A tyrosine on one of the target's helices is the landmark of this binding site, an aromatic ring on a surface otherwise rich in charged side chains. The target is a ribosome hibernation promoting factor, or possibly one domain of it, from unclassified Candidatus Melainabacteria, and the binder is a nanobody. Every structure and binding effect described here is computed, and none is measured.

Target sequence: MKITIEGKNIELTKALKDYVSEKLTRLQNHYEHIIKGHEVKVKLSVAKNPRITNNNITEVTIFLDGKIIRSEQASEDMYASIDLVADKLDRQIQKYKSKVYRSYQHKERPHPNPELSSKLIDSENGKVAYAEGKIIKSKKFKIHPMAPEEAADQLDLIEHDFYVFINSKTSSINTIYRRKDGNYGLIEPQV

Starting nanobody: DVQLQESGGGLVQAGGSLRLSCAASGSLSSFFYVGWWRQAPGKEREFVARILKDGDTGLADSVKGRFTISIDSAENTLALQMNRLKPEDTAVYYCFATSADKYWGQGTQVTVSS

Structure prediction before any mutation:
Amino acid sequence: MKITIEGKNIELTKALKDYVSEKLTRLQNHYEHIIKGHEVKVKLSVAKNPRITNNNITEVTIFLDGKIIRSEQASEDMYASIDLVADKLDRQIQKYKSKVYRSYQHKERPHPNPELSSKLIDSENGKVAYAEGKIIKSKKFKIHPMAPEEAADQLDLIEHDFYVFINSKTSSINTIYRRKDGNYGLIEPQV
Amino acid sequence: DVQLQESGGGLVQAGGSLRLSCAASGSLSSFFYVGWWRQAPGKEREFVARILKDGDTGLADSVKGRFTISIDSAENTLALQMNRLKPEDTAVYYCFATSADKYWGQGTQVTVSS
Repeated sequence: MKITIEGKNIELTKALKDYVSEKLTRLQNHYEHIIKGHEVKVKLSVAKNPRITNNNITEVTIFLDGKIIRSEQASEDMYASIDLVADKLDRQIQKYKSKVYRSYQHKERPHPNPELSSKLIDSENGKVAYAEGKIIKSKKFKIHPMAPEEAADQLDLIEHDFYVFINSKTSSINTIYRRKDGNYGLIEPQV
Repeated sequence: DVQLQESGGGLVQAGGSLRLSCAASGSLSSFFYVGWWRQAPGKEREFVARILKDGDTGLADSVKGRFTISIDSAENTLALQMNRLKPEDTAVYYCFATSADKYWGQGTQVTVSS
């Protein structure tokens, strides 16, 4: 990945360049087969219009073979804008990857599991181009011990449909989700 | 891996002060920067303040002059001193630490009554 960084109305400090490079290198490592060796242009700018509150703007353009992935995010701090762009690019590259690699098949398929457990695997119910529920994303993340009530509070505070945690009372991995009626459901897998 | 735990939230009258703390299981100085974001009901999470390894700080314009961010290296804690609080400061406040990956705390509620 070849990174070019330019600034407008801002001093390009070593800290800014290093942070941008750190975030983009993480994206390259995660999406190596898609963006490795491609050109990436970064523009860091500060808008001088005093009416603009979110005046720290990060724009990133990734030049793929015949395609462009571009994101622009703004906030009151340039490091925050870089974080926002990196998050947006992660989502955009994943969408691009899904279009390019739709025909790839995984050797293992989702199994019939206890009804609630099988719904936590990212499976598709409809008839898509491949007519099979495929695992198209795998994430690794740390989970934290807490009571189910605390996990419900956390679910309300984040942009997710469910929250995976360690139930502090049982030491088991549980999932909490929001029901259509506004209450919460708790999934307690058995092993 | 780093776990972050916020404390110090609560209910306060307008014009009052609160001090938020964030304890980390790993050294805060190992991150590129650490900081605070907040999320009011029905709004997107917004930037509040951050501090770099070298001590350089950045604050949102809405909190400049009222909030101070600092690191206590001896206690390995990140602090947010919030003075002259306004009802608009009511939100869940999240500690975060970042380098290649981001780590978030669970959040602490701050409620400012008029």

Numbering runs sequentially along each chain and follows no antibody scheme. The landmark is the target's Y19, which shares its helix with E22, K23 and R26. Another helix supplies Y79, A80, D83, L84 and D87, preceded by a loop bearing E76 and D77. All mutations are in the nanobody, and each design is built on and compared with the reference, the best design up to that point.

The takeaway for G58->A + T98->S is that predicted binding improves. Position 58, in CDR2, only grazes the target's D77 as either residue. In CDR3, serine 98 keeps threonine's hydrogen bonds to the target's Y19 and K23, so the methyl group appears dispensable. Nearby, the nanobody's K102 gains contact with D83, while its A100 loses a backbone hydrogen bond to E22. Neither mutation can be credited alone, and both enter the reference.

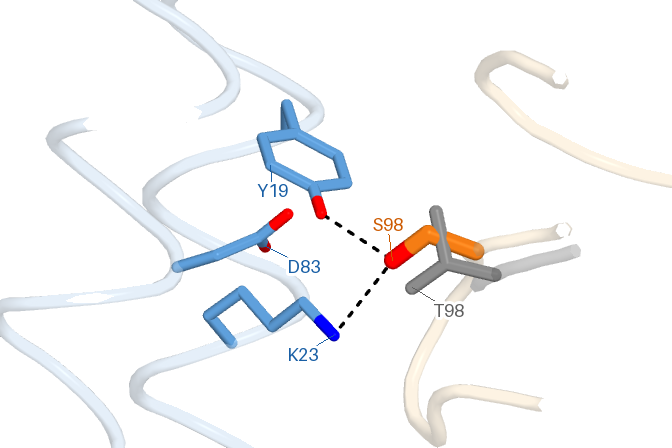
T98->S beside the target's Y19, K23 and D83, with the old side chain in gray, the new one in orange and target residues in blue. In every panel, a dashed line is a polar contact in that particular model; the description keeps to bonds found in a majority of the models.

Binding is evaluated for F32->Y + S99->Y, which hurts it in the prediction. Position 32, in CDR1, lies against the target's D18, Y19 and E22 with either ring. Position 99 keeps its backbone hydrogen bond to K23, and its larger side chain finds no new partner. These unchanged contacts do not explain the decline, and the pair is dropped.

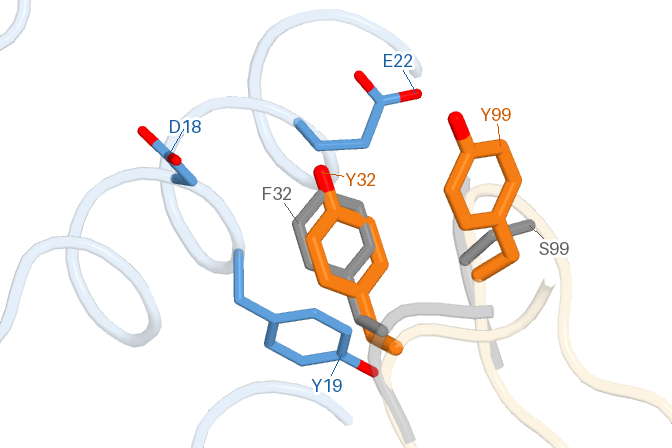
F32->Y + S99->Y near the target's D18, Y19 and E22.

The Y33->F variant is predicted to bind far less tightly than the reference. Y33, in CDR1, touches the target's Y19, Y79 and D83 and forms a hydrogen bond to D83. Phenylalanine keeps the aromatic neighbors but loses the aspartate altogether. A plausible reading is that a bulky ring beside this carboxylate is a poor fit unless it offers a hydroxyl. The reference stands.

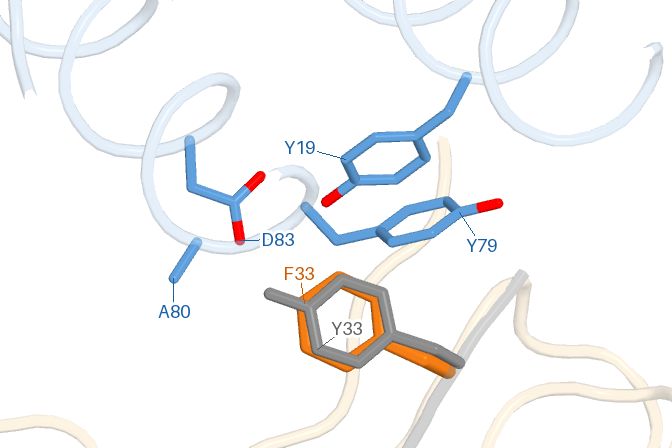
Y33->F among the target's Y19, Y79, A80 and D83.

Under Y33->F + A100->V, modelled binding is far worse, and the nanobody can no longer be placed reliably on the target. In the reference, A100 rests against the target's E22 and bonds to K23 through its backbone. A branched valine might crowd that spot, but Y33->F is already damaging by itself, so valine's share is unclear. Neither is kept.

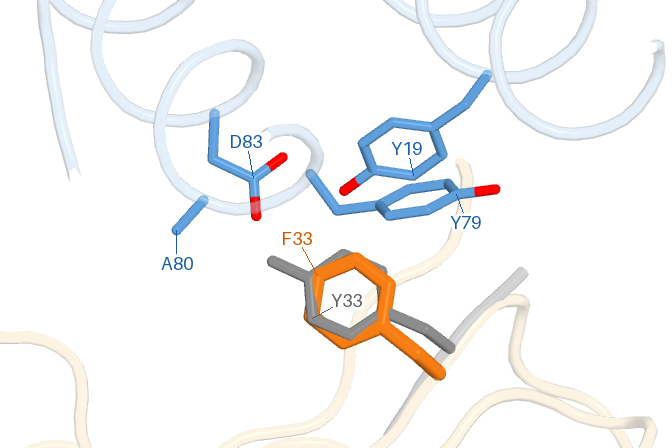
Y33->F, from the paired mutation, with the target's Y19, Y79, A80 and D83.

For F96->H + K102->S, the takeaway is a gain in predicted binding. Both positions are in CDR3. Histidine 96, like the phenylalanine before it, only brushes the target's D83. At 102, lysine's contact with D83 and salt bridge to D87 give way to a serine hydrogen bond with K23. A polar ring may suit the acidic surroundings, or removing a positive charge near K23 may help. The salt bridge is evidently expendable here, and both mutations are carried forward.

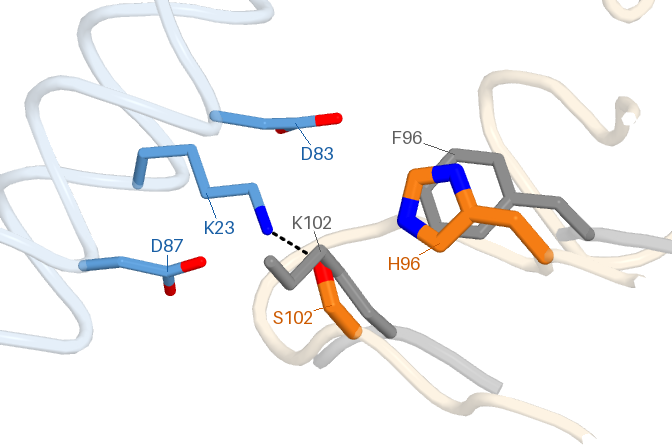
F96->H + K102->S near the target's K23, D83 and D87.

Evaluation of F32->L + S98->T predicts that it hurts binding severely, leaving no dependable model of the complex. In the reference, F32 lies against the target's Y19 and E22, and S98 now hydrogen-bonds to D83 as well as Y19 and K23. Leucine removes a flat ring, while threonine returns a methyl group to a close polar junction. Threonine is accommodated in the starting design, which casts some suspicion on leucine, but the effects are not separated. The pair is discarded.

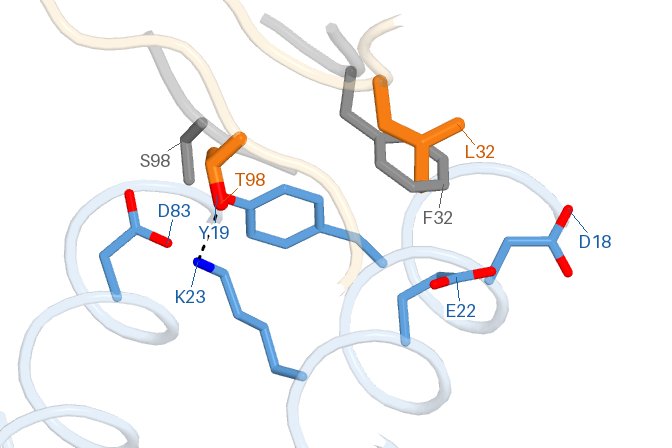
F32->L + S98->T with the target's D18, Y19, E22, K23 and D83.

The complex with the L52->Y + D101->E variant is predicted to be much weaker than the reference, and its arrangement is uncertain. L52, in CDR2, normally leans on the target's Y79, while D101, in CDR3, forms a salt bridge with R26. Tyrosine adds bulk, and glutamate preserves the charge but carries it farther out. Either could upset a close fit, and neither is retained.

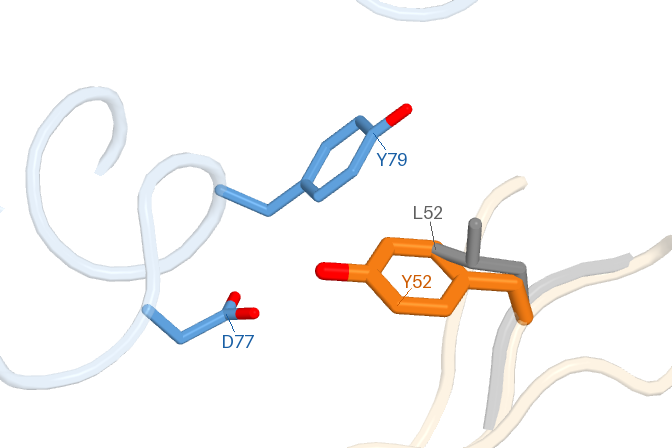
L52->Y near the target's D77 and Y79, with the variant laid onto the earlier design's pose.

With R50->N + S102->D, expected binding is far worse, and no trustworthy binding geometry emerges. R50, in CDR2, contacts the target's Y79 and forms a salt bridge with D77, which a short, neutral asparagine cannot reproduce. Aspartate at 102 could in principle pair with K23, the serine's partner, but it also brings negative charge toward the target's D83 and D87. Both liabilities are plausible, and the reference stays.

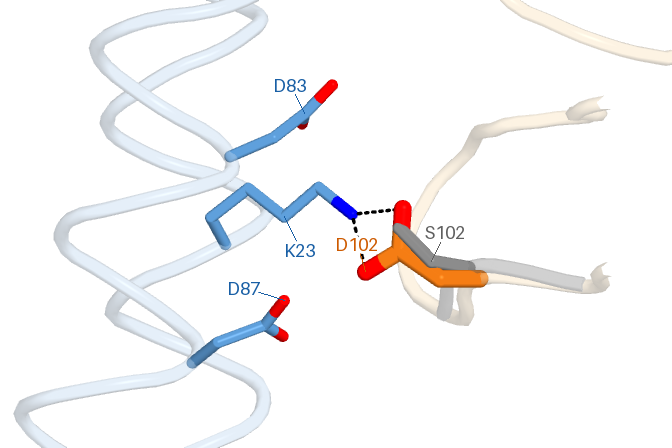
S102->D near the target's K23, D83 and D87.

The takeaway for Y33->S is that computed binding improves. Serine gives up the tyrosine's contacts with the target's Y79 and D83, including the hydrogen bond, and only skims Y19. Meanwhile, the nanobody's H96 settles against D83. The hydrogen bond from position 33 is therefore not essential in this background. Phenylalanine may fare badly because it leaves nonpolar bulk beside the carboxylate, whereas serine clears the space for another polar group. S33 joins the reference.

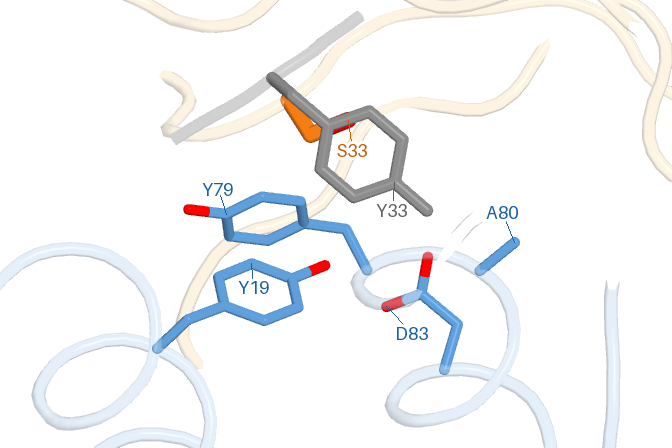
Y33->S with the target's Y19, Y79, A80 and D83.

When S98->R + D101->S + S102->G is evaluated, predicted binding suffers badly and the nanobody has no well-defined placement. Arginine puts a long cation where a small hydroxyl links the target's Y19, K23 and D83. Serine 101 cannot form the salt bridge to R26, and glycine 102 lacks the side chain to reach K23. With so much of CDR3 altered, no single cause can be assigned, and all three are dropped.

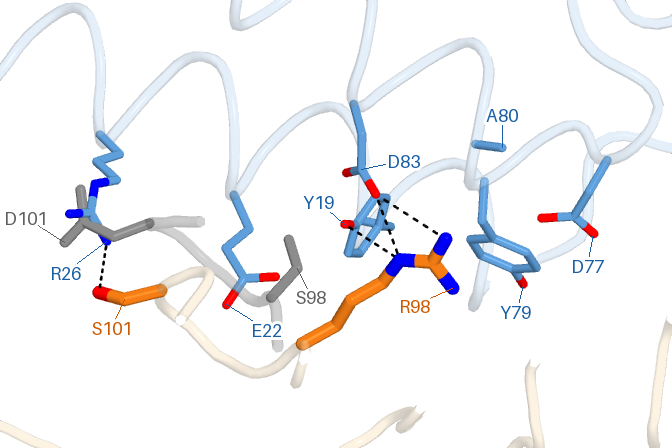
S98->R + D101->S with target residues including Y19, E22, R26 and D83.

The R50->I + S98->Y + S102->Q variant is expected to bind far less tightly than the reference, with no credible docked structure. Isoleucine removes the charge that pairs with the target's D77. Tyrosine probably overfills the junction of Y19, K23 and D83, and glutamine lengthens the side chain that bonds to K23. These explanations remain inferences, and the reference is unchanged.

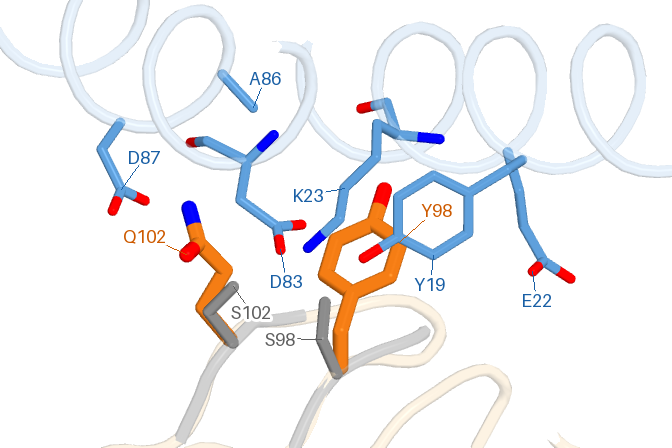
S98->Y + S102->Q near the target's Y19, K23, D83 and D87, with the variant laid onto the earlier design's pose.

Under S33->W + R50->F + L52->F, predicted binding is far worse, and the complex cannot be modelled with confidence. Large rings replace a serine near the target's Y19, the arginine paired with D77 and the leucine against Y79. The target's tyrosines might seem to invite aromatic partners, but crowding and the lost charge pair probably outweigh any stacking. None is adopted.

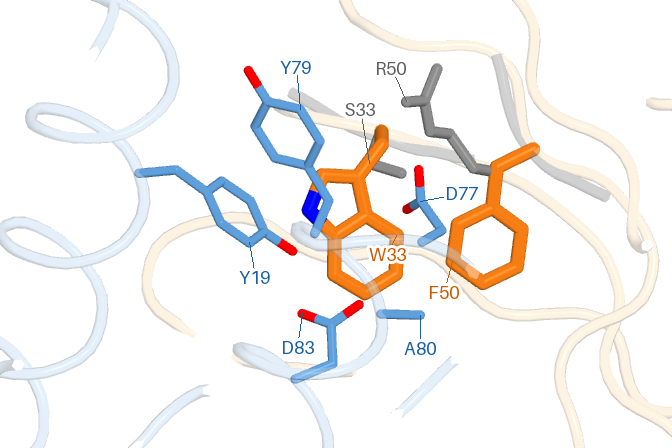
S33->W + R50->F near the target's Y19, D77, Y79 and D83, with the variant laid onto the earlier design's pose.

For L28->I + F32->Y + S99->Y, the takeaway is stronger predicted binding. Position 28, in CDR1, has no lasting target contact before or after, and Y32 keeps phenylalanine's contacts with the target's Y19 and Y79. Y99 retains the backbone hydrogen bond to K23 and now lays its side chain against Y19 and E22. The nanobody's S33 also closes on Y19, while its S102 lets go of K23.

The same two tyrosines are unfavorable in the earlier background, so the difference may lie in I28 or in the intervening mutations at 33, 96 and 102. All three mutations enter the reference.

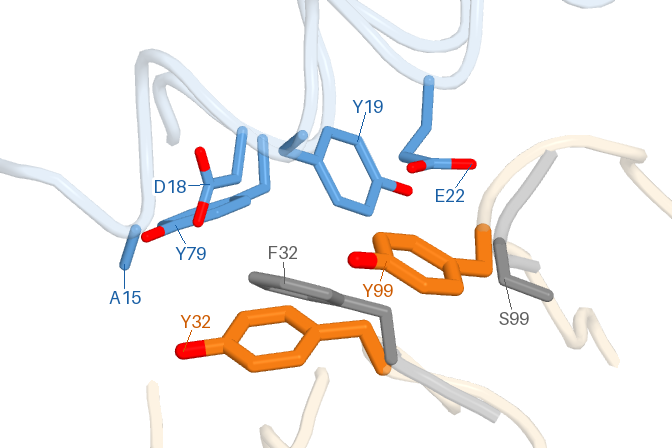
F32->Y + S99->Y with the target's A15, D18, Y19, E22 and Y79.

Binding is evaluated for Y99->W, which by prediction neither helps nor hurts appreciably. Tryptophan preserves the contacts with the target's Y19 and E22 and the backbone bond to K23, and it extends to D18. There seems to be room for a larger ring but little reward for it, so Y99 stays.

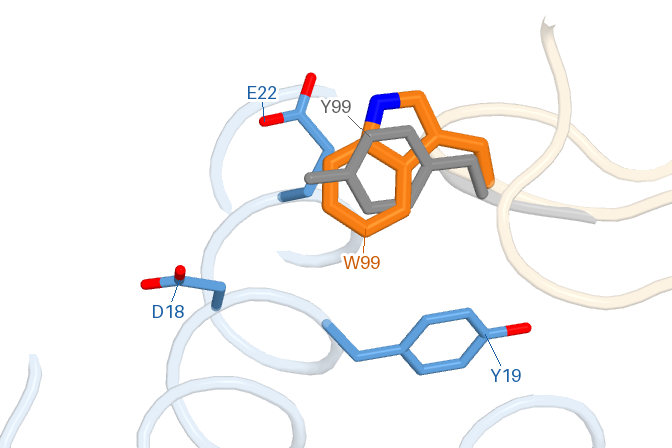
Y99->W beside the target's D18, Y19 and E22.

The complex with the S33->E + Y99->F variant is computed to be far weaker than the reference, and its geometry is unresolved. Glutamate replaces the small serine against the target's Y19 and brings negative charge near D83. Phenylalanine removes only the hydroxyl at 99. Since tryptophan manages without that hydroxyl, glutamate is the likelier culprit, although it is not tested alone. Both are rejected.

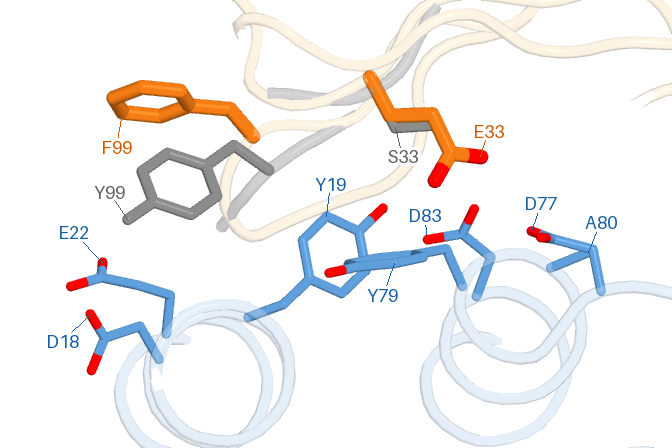
S33->E + Y99->F with target residues including Y19, E22, Y79 and D83, the variant laid onto the earlier design's pose.

Under Y99->P, modelled binding is worse. Proline still touches the target's Y19 and E22, and also K23, but the backbone hydrogen bond to K23 disappears. The nanobody's S102 regains its own bond to that lysine, apparently without making up the loss. Proline's rigid ring may reshape the loop, disturbing a backbone interaction that serine, tyrosine and tryptophan all support. The reference keeps Y99.

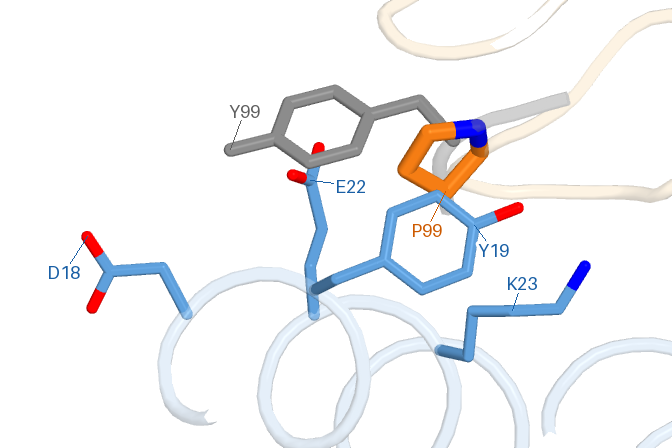
Y99->P with the target's D18, Y19, E22 and K23.

The best design overall carries L28->I + F32->Y + Y33->S + G58->A + F96->H + T98->S + S99->Y + K102->S. It is predicted to bind far better than the starting nanobody, and its interface is modelled with confidence.

Final nanobody: DVQLQESGGGLVQAGGSLRLSCAASGSISSFYSVGWWRQAPGKEREFVARILKDGDTALADSVKGRFTISIDSAENTLALQMNRLKPEDTAVYYCHASYADSYWGQGTQVTVSS

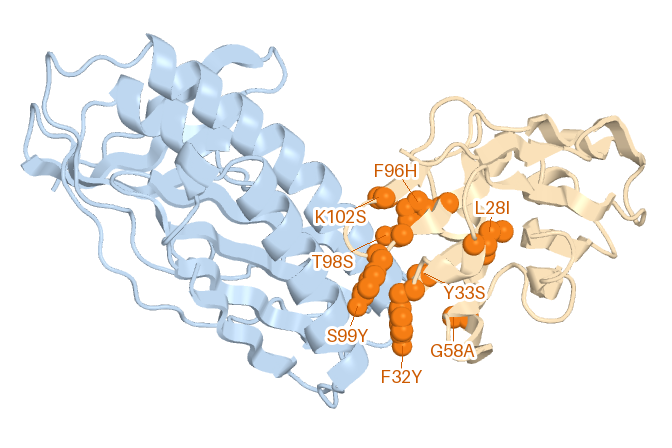
The whole final complex, with the target in pale blue, the nanobody in pale orange and side chains that differ from the start as orange spheres.

The predictions favor a binder that surrounds the target's Y19 with a mix of rings and small polar side chains. In this nanobody, that means an aromatic residue at 32, tyrosine or tryptophan at 99, and serine at 33. A serine at 98 links the target's Y19, K23 and D83, with H96 alongside D83 and the backbone at 99 bonded to K23.

Around this center, the favored designs keep the nanobody's R50 paired with the target's D77 and its D101 with R26. L52 meets Y79, and a small A100 fits against E22 and R26. The framework residues W37 and F47, never varied here, cover the target's A80 and, respectively, L84 and D77. A salt bridge to D87 is not required.

The clearest things to avoid are phenylalanine at 33 and proline at 99. On the less direct evidence of combined mutations, the predictions also disfavor tryptophan or glutamate at 33, bulk at 52 or 98, and disturbing the charge pairs at 50 and 101. Additional contact does not by itself improve predicted binding, and mutations that fare poorly in one background can belong to a better design in another.